The target is a putative phage cell wall peptidase of the NlpC/P60 family, from an unclassified Methylibium. Its binding site is formed by surface loops, against which a 65-residue minibinder is modelled.

Target sequence: MNRAQVVAAARGWIGTPYQHQQRLKGVAVDCAGLVIGVARELGIVPPEMDVTGYLRLPDGASLIAYCDQFMTRVPLIEAMPGDVPVVCHPRSPRRHAAHMGIFGDYPGGLSLIHANGTKVVEHRFDEDTRSRTLQVYRMPGVE

Starting binder sequence: QNEGSMSMKEKKEILEKVKKAAEESGDKNIIRQYKRALREYNYLKKKGIKTDDFFSEDLQEFDRQ

Predicted complex (target, then binder):
Amino acid sequence: MNRAQVVAAARGWIGTPYQHQQRLKGVAVDCAGLVIGVARELGIVPPEMDVTGYLRLPDGASLIAYCDQFMTRVPLIEAMPGDVPVVCHPRSPRRHAAHMGIFGDYPGGLSLIHANGTKVVEHRFDEDTRSRTLQVYRMPGVE
Amino acid sequence: QNEGSMSMKEKKEILEKVKKAAEESGDKNIIRQYKRALREYNYLKKKGIKTDDFFSEDLQEFDRQ
């Protein structure tokens, strides 16, 4: 599995409307649902793999624990397209791990593909988002 | 780039699409997800909420149920 395949799969979700705990490409998805959905499409996890029952603003420790279970930590300085940043929400007072996405490639650096509060979008990985990045993950078998 | 919010009209449109997907698939997990989405919609409507927000205390309370 190469990084271009991960980025292409994630981009296929762009425009999918936001709904908590959904994993339906083109219909409804949340931030974790995008990552799970892409991993399912690529055979990185089985099609029945899921995580449910979490809050839309989760306990930050719980989100990190799930990511640690399924992926490998990568320093942000070493992040590449296809990697999975975990960020705090811009309005979160405690910098809790509350959101995630998938890095894409972009002329001049990284982009972020993620389900914001309305739909899956892709935009430049800017300094504000970089400053809110708490951990980066790499999916198993991605090179 | 920032977290957005949705109107109740937009949420209803999504709910109808999830309902259709659940009905067409017969998949128990998709049906359960539809039922949760319907409960969320009805909760917001009962509270008189006009737009959805991630930081809403009402949604935090709903998620804990």

At the outset, binder helices 1 and 2 meet target P17, Q19, Q22 and L24. Helix 3 lies along target L55, R56 and L57, while the loop before it also reaches target Y18, H89 and R91. All structures, and all effects on binding, are computed rather than measured. Each mutant is made from the best design so far, called the parent sequence.

## Mutant 1: E3Q

Binder E3, in the N-terminal loop, only grazes target H89, R91, N116 and G117. In silico, E3Q should not appreciably alter affinity, and it is not retained. Q3 is similarly peripheral, suggesting that the charge matters little here.

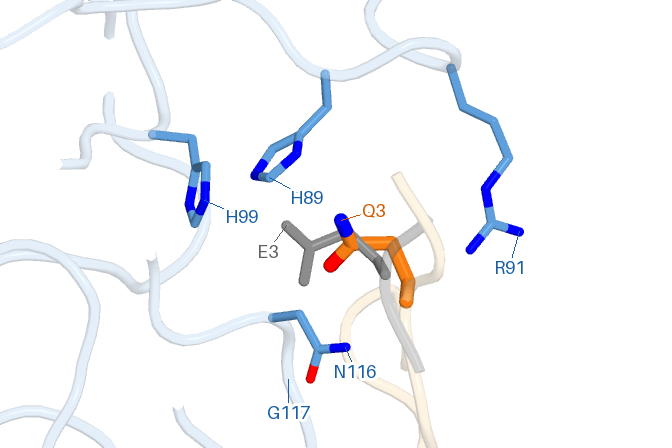
E3Q is shown with the old side chain gray, the new one orange and target residues, including H89, R91 and N116, blue. Each close-up shows one of several predicted models, with close polar atoms joined by dashes; the text goes by what most predictions agree on, which may be fewer bonds.

## Mutant 2: A37E, F62A, R64K

Binder A37 in helix 2 brushes target Q19 and Q22, while F62 and R64 in helix 3 brush target R56 and L55, respectively. The mutant is predicted to engage the target less tightly than the parent sequence does. No reliable pose emerges, and these faint original contacts do not explain the loss.

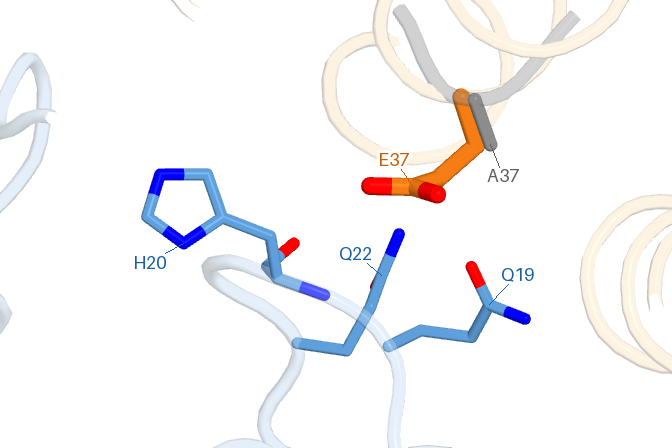
A37E is shown beside target Q19, H20 and Q22.

## Mutant 3: D52K, F54Y, L59D

Binder loop residue F54 rests against target Y18, R56 and L57. Target R56 also meets binder L59 in helix 3 and, marginally, D52 in strand 2. When these mutations are introduced, predicted binding is weakened. The pose is uncertain, but replacing a packed leucine with a short, charged aspartate may sacrifice hydrophobic contact.

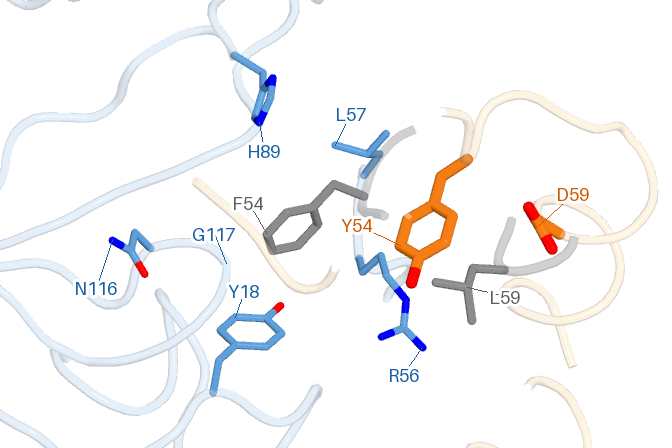
F54Y and L59D are overlaid on the parent pose near target Y18, R56 and L57.

## Mutant 4: G4N

Binder G4, in the N-terminal loop, lies at the edge of target G117 and T118. In the calculations, G4N appears neutral and is not kept. N4 sits against target G117 and hydrogen-bonds to its backbone, a gain perhaps offset by binder F54 losing contact with target L57.

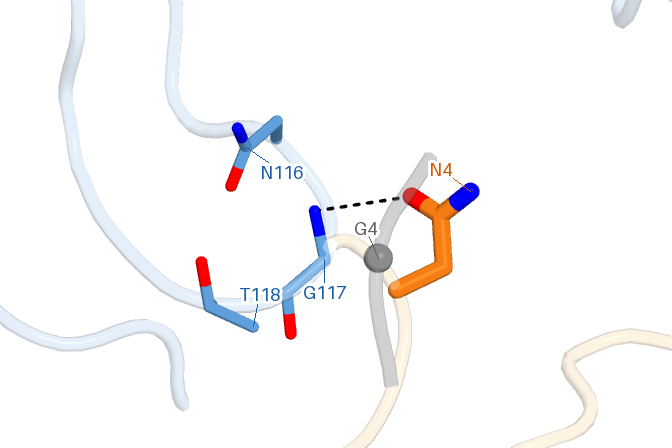
G4N is shown with target N116, G117 and T118.

## Mutant 5: N2Y, E3Y, F55T

Binder N2 and E3 skim the target around P90 and N116, whereas loop residue F55 packs against target L57, H89 and R91. In silico, these mutations should lower affinity greatly. The mutant cannot be placed with confidence. Loss of the aromatic ring at 55 is a plausible cause, although the added tyrosines may contribute.

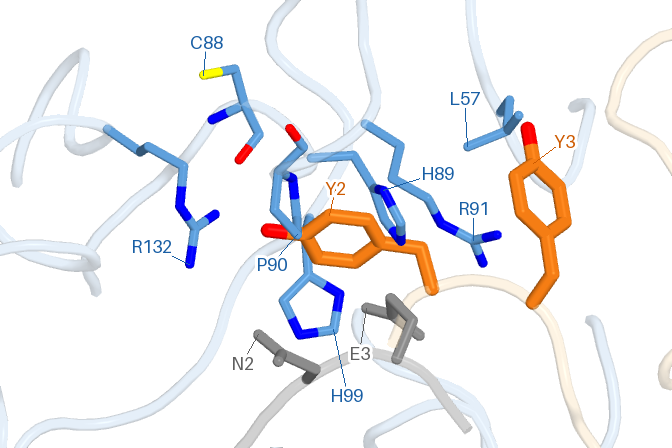
N2Y and E3Y are overlaid on the parent pose near target H89, P90 and R91.

## Mutant 6: R36L, A37M, F55Y

In binder helix 2, R36 scarcely reaches target H20 and Q21, and A37 is just as marginal at target Q19 and Q22; F55 lies on target L57, H89 and R91. The mutant is predicted to engage the target far more tightly, and it becomes the parent sequence.

L36 now packs against target Q21 and M37 against target Q19, while Y55 keeps target L57. Helix 2 also gains hydrogen bonds from N29 to the target E48 backbone and from Q33 to target Q22, and its R32 meets target T52. The salt bridge from binder D53 to target R91 is lost. Nonpolar side chains lying along the target's glutamines probably seat the helix better, though no single mutation can be credited.

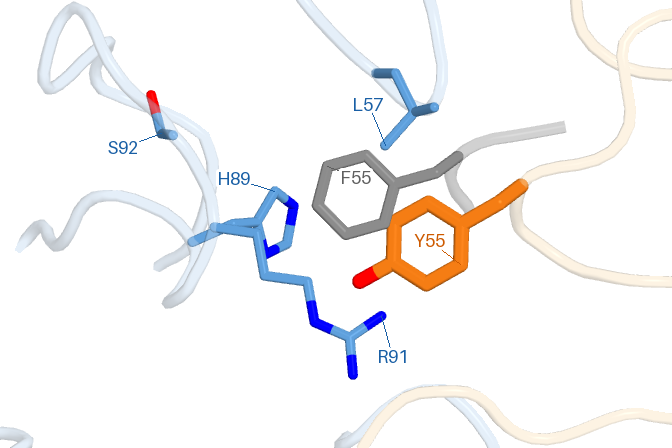
F55Y is shown with target L57, H89 and R91.

## Mutant 7: N29R, Q33H, L36T

Along binder helix 2, N29 bonds to the target E48 backbone, Q33 bonds to target Q22, and L36 covers target Q21. When all three are replaced, predicted binding is severely weakened. No dependable pose results, but disturbing several contacts on one face may unseat the helix.

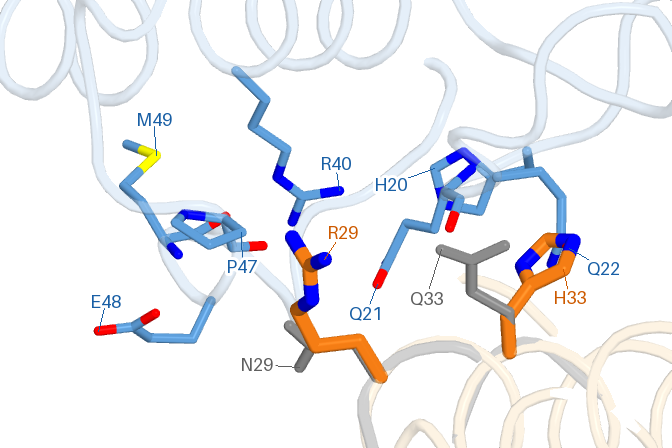
Q33H and N29R are overlaid on the parent pose near target Q21, Q22 and E48.

## Mutant 8: E3W, Q33Y, R64Y

Binder Q33 hydrogen-bonds to target Q22, whereas E3 only grazes target R91 and N116, and R64 target L55. In the calculations, these mutations appear to compromise binding heavily. Without a trustworthy pose, one can only infer that tyrosine may be too bulky for the polar niche at 33.

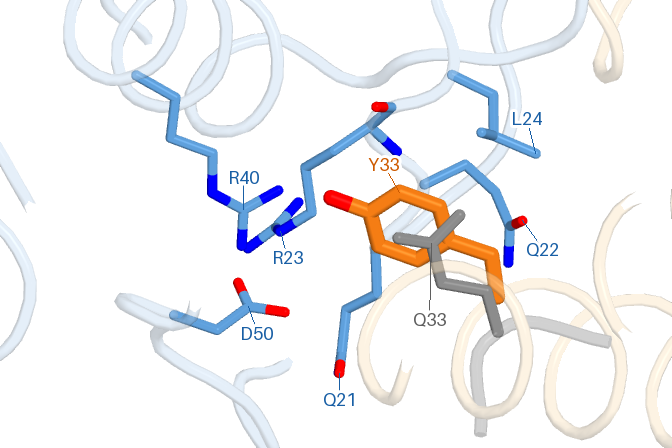
Q33Y is overlaid on the parent pose near target Q21, Q22 and D50.

## Mutant 9: F54M

Binder F54 contacts target Y18, R56 and L57. In silico, F54M should leave affinity about the same, and the parent sequence stands. M54 lies against target R56 and H89, while target Q19 gains packing from binder I14 and loses its hydrogen bond with binder E40. A flexible hydrophobic chain seems an adequate substitute for the ring.

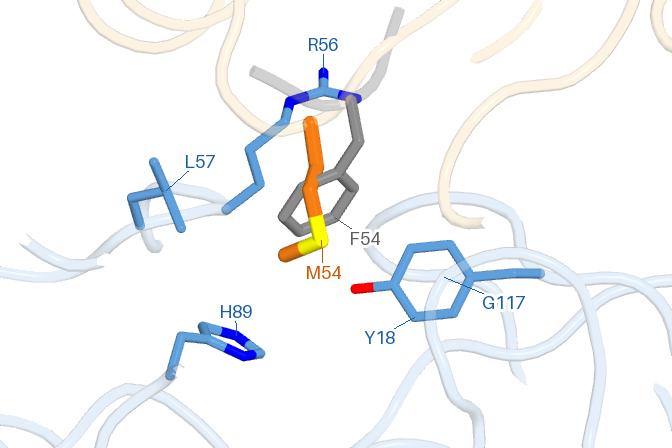
F54M is shown with target Y18, R56, L57 and H89.

## Mutant 10: L36F, E40D, D63E

Binder L36 covers target Q21, and E40 in helix 2 bonds to target Q19. Both E40 and D63, in helix 3, form salt bridges with target R56. The mutant is expected to bind about as tightly as the parent sequence and is not adopted.

Both salt bridges survive, and F36 and E63 add contacts with target H20. D40 loses the bond to target Q19, and some packing disappears elsewhere. Conserving both negative charges may explain the tolerance.

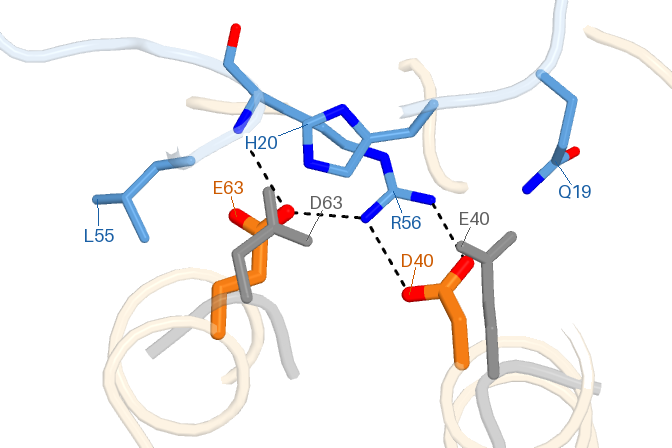
D63E and E40D are shown with target Q19, H20, L55 and R56.

## Mutant 11: E3P, Q33I, F54Y

Binder E3 is peripheral, Q33 bonds to target Q22, and F54 meets target Y18, R56 and L57. When these mutations enter the parent sequence, modelled binding is weakened.

In a shifted pose, P3 meets target H89, I33 spreads over target Q22, L24, V27 and A28, and Y54 bonds to the target R56 backbone. However, the hydrogen bonds made by binder residues 11, 29 and 33 vanish, and K11 approaches the likewise positive target R56. The added packing seemingly cannot repay these polar costs.

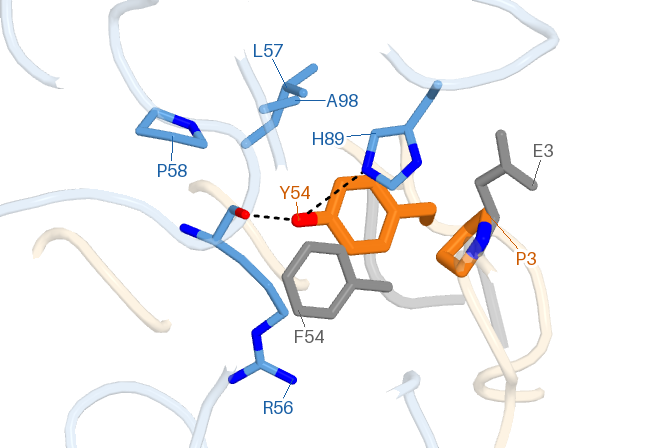
F54Y and E3P are shown near target R56, L57 and H89, with the parent binder overlaid on the new pose.

## Mutant 12: K11Q

Binder K11, in helix 1, hydrogen-bonds to target Q19. Computationally, K11Q appears to compromise binding. Q11 hardly reaches target Q19, which also loses its bond with binder E40. Since that second bond disappears without net penalty in F54M, the lysine's own reach or charge probably matters.

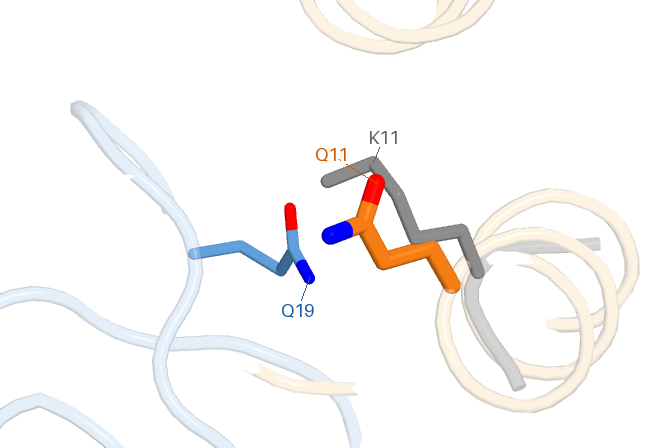
K11Q is shown beside target Q19.

## Mutant 13: M6K

Binder M6, in strand 1, makes only glancing contact with target Y18 in the parent sequence. In silico, M6K should raise affinity, and it is carried forward. K6 hydrogen-bonds to the target Y18 backbone, probably because lysine ends a similarly flexible chain with a donor group that methionine lacks.

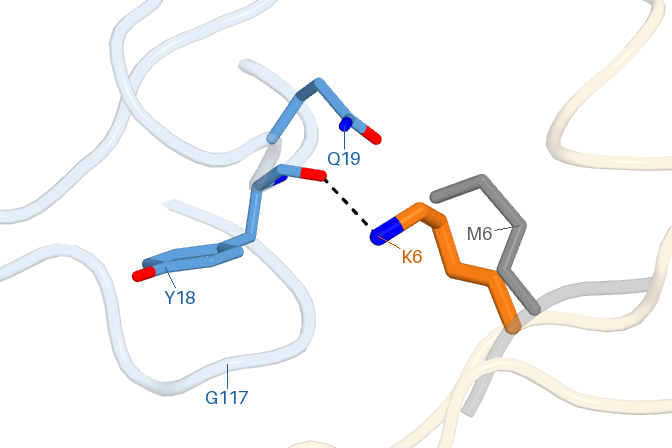
M6K is shown with target Y18, Q19 and G117.

## Mutant 14: L36D, D52S, D63N

Binder L36 covers target Q21, and D52 brushes target Q19. D63 lies against target L55 and holds target R56 by both backbone and side chain. The mutant is predicted to bind far less tightly than the parent sequence. Its pose is unresolved, but asparagine cannot form the salt bridge, and aspartate is likely a poor replacement for leucine's nonpolar surface.

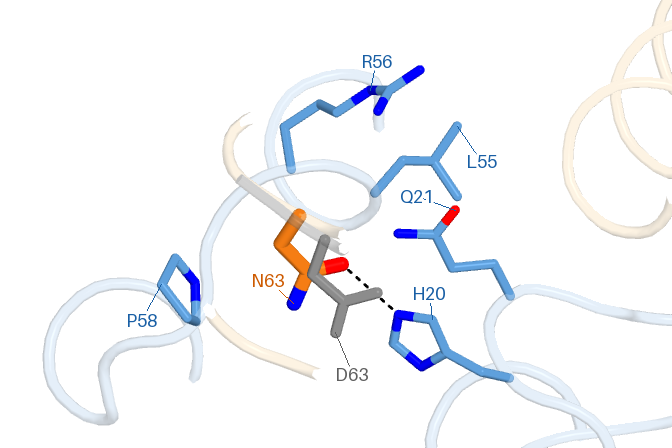
D63N is shown with target H20, L55 and R56.

## Mutant 15: I30T, Q33N, F54M

In binder helix 2, I30 touches target L24 and Q33 bonds to target Q22; F54 contacts target Y18, R56, L57 and H89. When these mutations are introduced, predicted binding is greatly improved, and the mutant becomes the parent sequence.

N33 hydrogen-bonds to target D50 and to both the backbone and side chain of target Q21, while its own backbone still bonds to target Q22. T30 retains target L24, M54 rests on target Y18, and binder E3 and G4 gain bonds to target N116 and T118, respectively. The shorter amide at 33 plausibly fits this polar niche better, especially as F54M alone is predicted to be neutral in an earlier background, but its effect is not isolated.

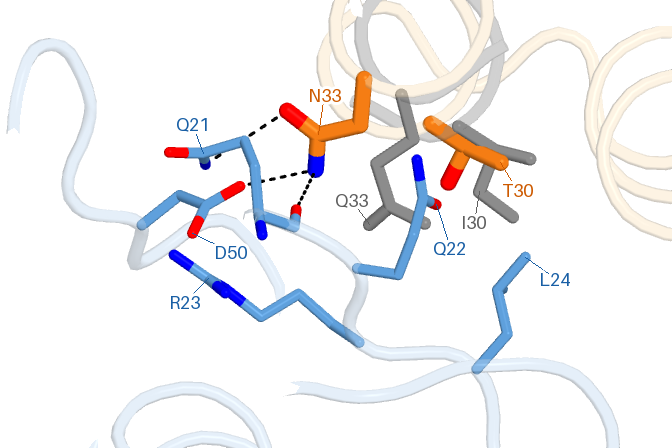
Q33N and I30T are shown with target Q21, Q22, L24 and D50.

## Mutant 16: K6T, A21Y, E40D

Binder K6 bonds to the target Y18 backbone, A21 in helix 1 touches target L24, and E40 links target Q19 and R56. In the calculations, these mutations appear to compromise binding severely.

Y21 keeps target L24 and D40 keeps the salt bridge, but positions 6 and 40 lose their hydrogen bonds, as do binder E3 and G4. Binder K11 also nears the like-charged target R56. Because E40D is tolerated in mutant 10, losing K6 or adding bulk at 21 may matter more.

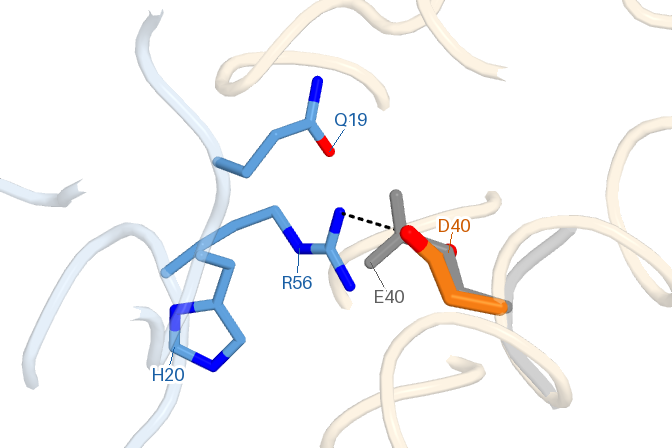
E40D is shown with target Q19, H20 and R56.

## Mutant 17: V18T, R32Q, R64A

Binder V18, in helix 1, lies against target Q22 and L24. R32 pairs with target D50 and rests on target T52, while R64 grazes target L55. In silico, these mutations should lower affinity sharply.

T18 retains only target L24, Q32 loses the salt bridge, and A64 has no stable contact. Binder E3 and G4 lose their bonds, although G4 finds the target G117 backbone instead. The missing charge pair and the added polarity at 18 are both plausible causes.

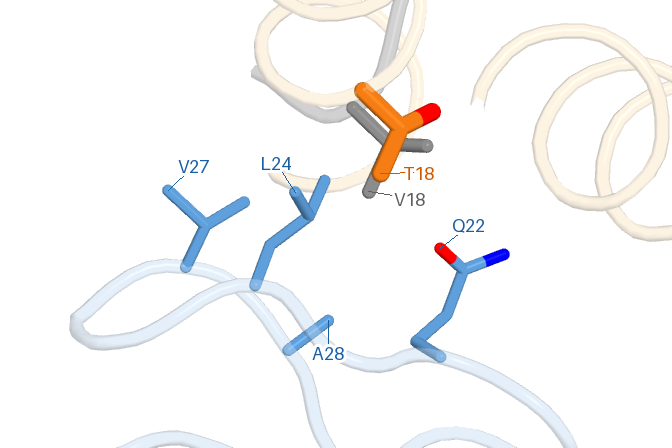
V18T is shown with target Q22, L24, V27 and A28.

## Mutant 18: G4Y, M54Y, Q60D

The binder G4 backbone bonds to target T118, M54 meets target Y18, and Q60 in helix 3 meets target L57. The mutant is expected to engage the target less tightly than the parent sequence does.

Y4 covers target N116 and G117, and Y54 packs broadly and bonds to target H89. Yet binder Y55 loses its own bond to that histidine, E3 releases target N116, and D60 has no lasting contact. The new rings may displace interactions as much as add them.

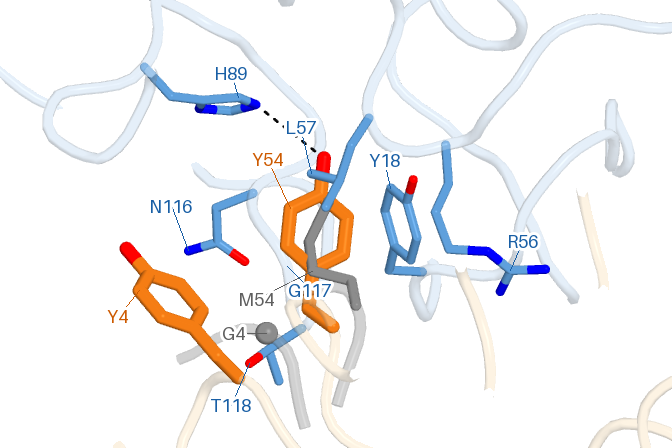
M54Y and G4Y are shown with target Y18, H89, N116 and G117.

## Mutant 19: K6I, M54Y, L59D

Binder K6 and M54 both engage target Y18, and L59 leans on target R56. When these mutations are introduced, computed binding is greatly weakened. The pose shifts, leaving Y54 against target R56, I6 without the backbone bond and D59 disengaged. Aspartate at 59 thus forms no salt bridge with the arginine, suggesting that this position is better suited to nonpolar packing, though the three effects cannot be separated.

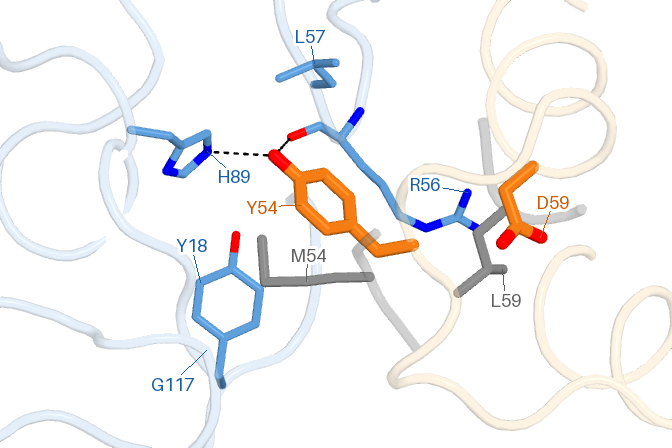
M54Y and L59D are shown with target Y18, R56 and L57.

## The resulting design

The best design is mutant 15, which carries M6K, I30T, Q33N, R36L, A37M, F54M and F55Y. It is predicted to bind far better than the starting design, and its interface is modelled with confidence.

Final binder sequence: QNEGSKSMKEKKEILEKVKKAAEESGDKNTIRNYKLMLREYNYLKKKGIKTDDMYSEDLQEFDRQ

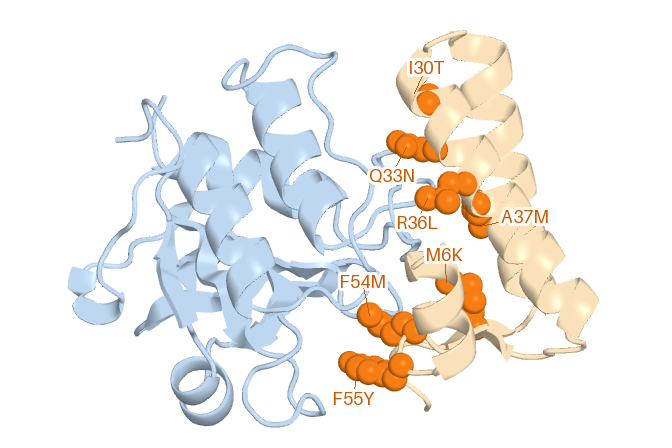
The whole final complex is shown with the target pale blue, the binder pale orange and side chains that differ from the start as orange spheres.

The predictions favor a binder that surrounds the target loop from P17 to L24 with hydrogen bonds flanked by nonpolar packing. Lysines at binder positions 6 and 11, reaching the target Y18 backbone and Q19, have the clearest support, since each is tested alone. Evidence from combined mutations favors a short amide at 33 for target Q21 and D50, and hydrophobic residues at 18, 36 and 37. Binder N29 and R32 extend this face to target E48 and D50.

Around target R56, the models favor acids at binder positions 40 and 63 and leucine at 59. Methionine or phenylalanine suits position 54, and an aromatic residue at 55 covers target L57 and H89. The changes to avoid, mostly inferred from combined mutations, are aromatic or branched side chains at 33, tyrosine at 54, aspartate at 36, 59 or 60, and removal of the charged side chains at 6, 11, 32 or 63. Added bulk is not favored when it comes at the expense of the existing hydrogen bonds.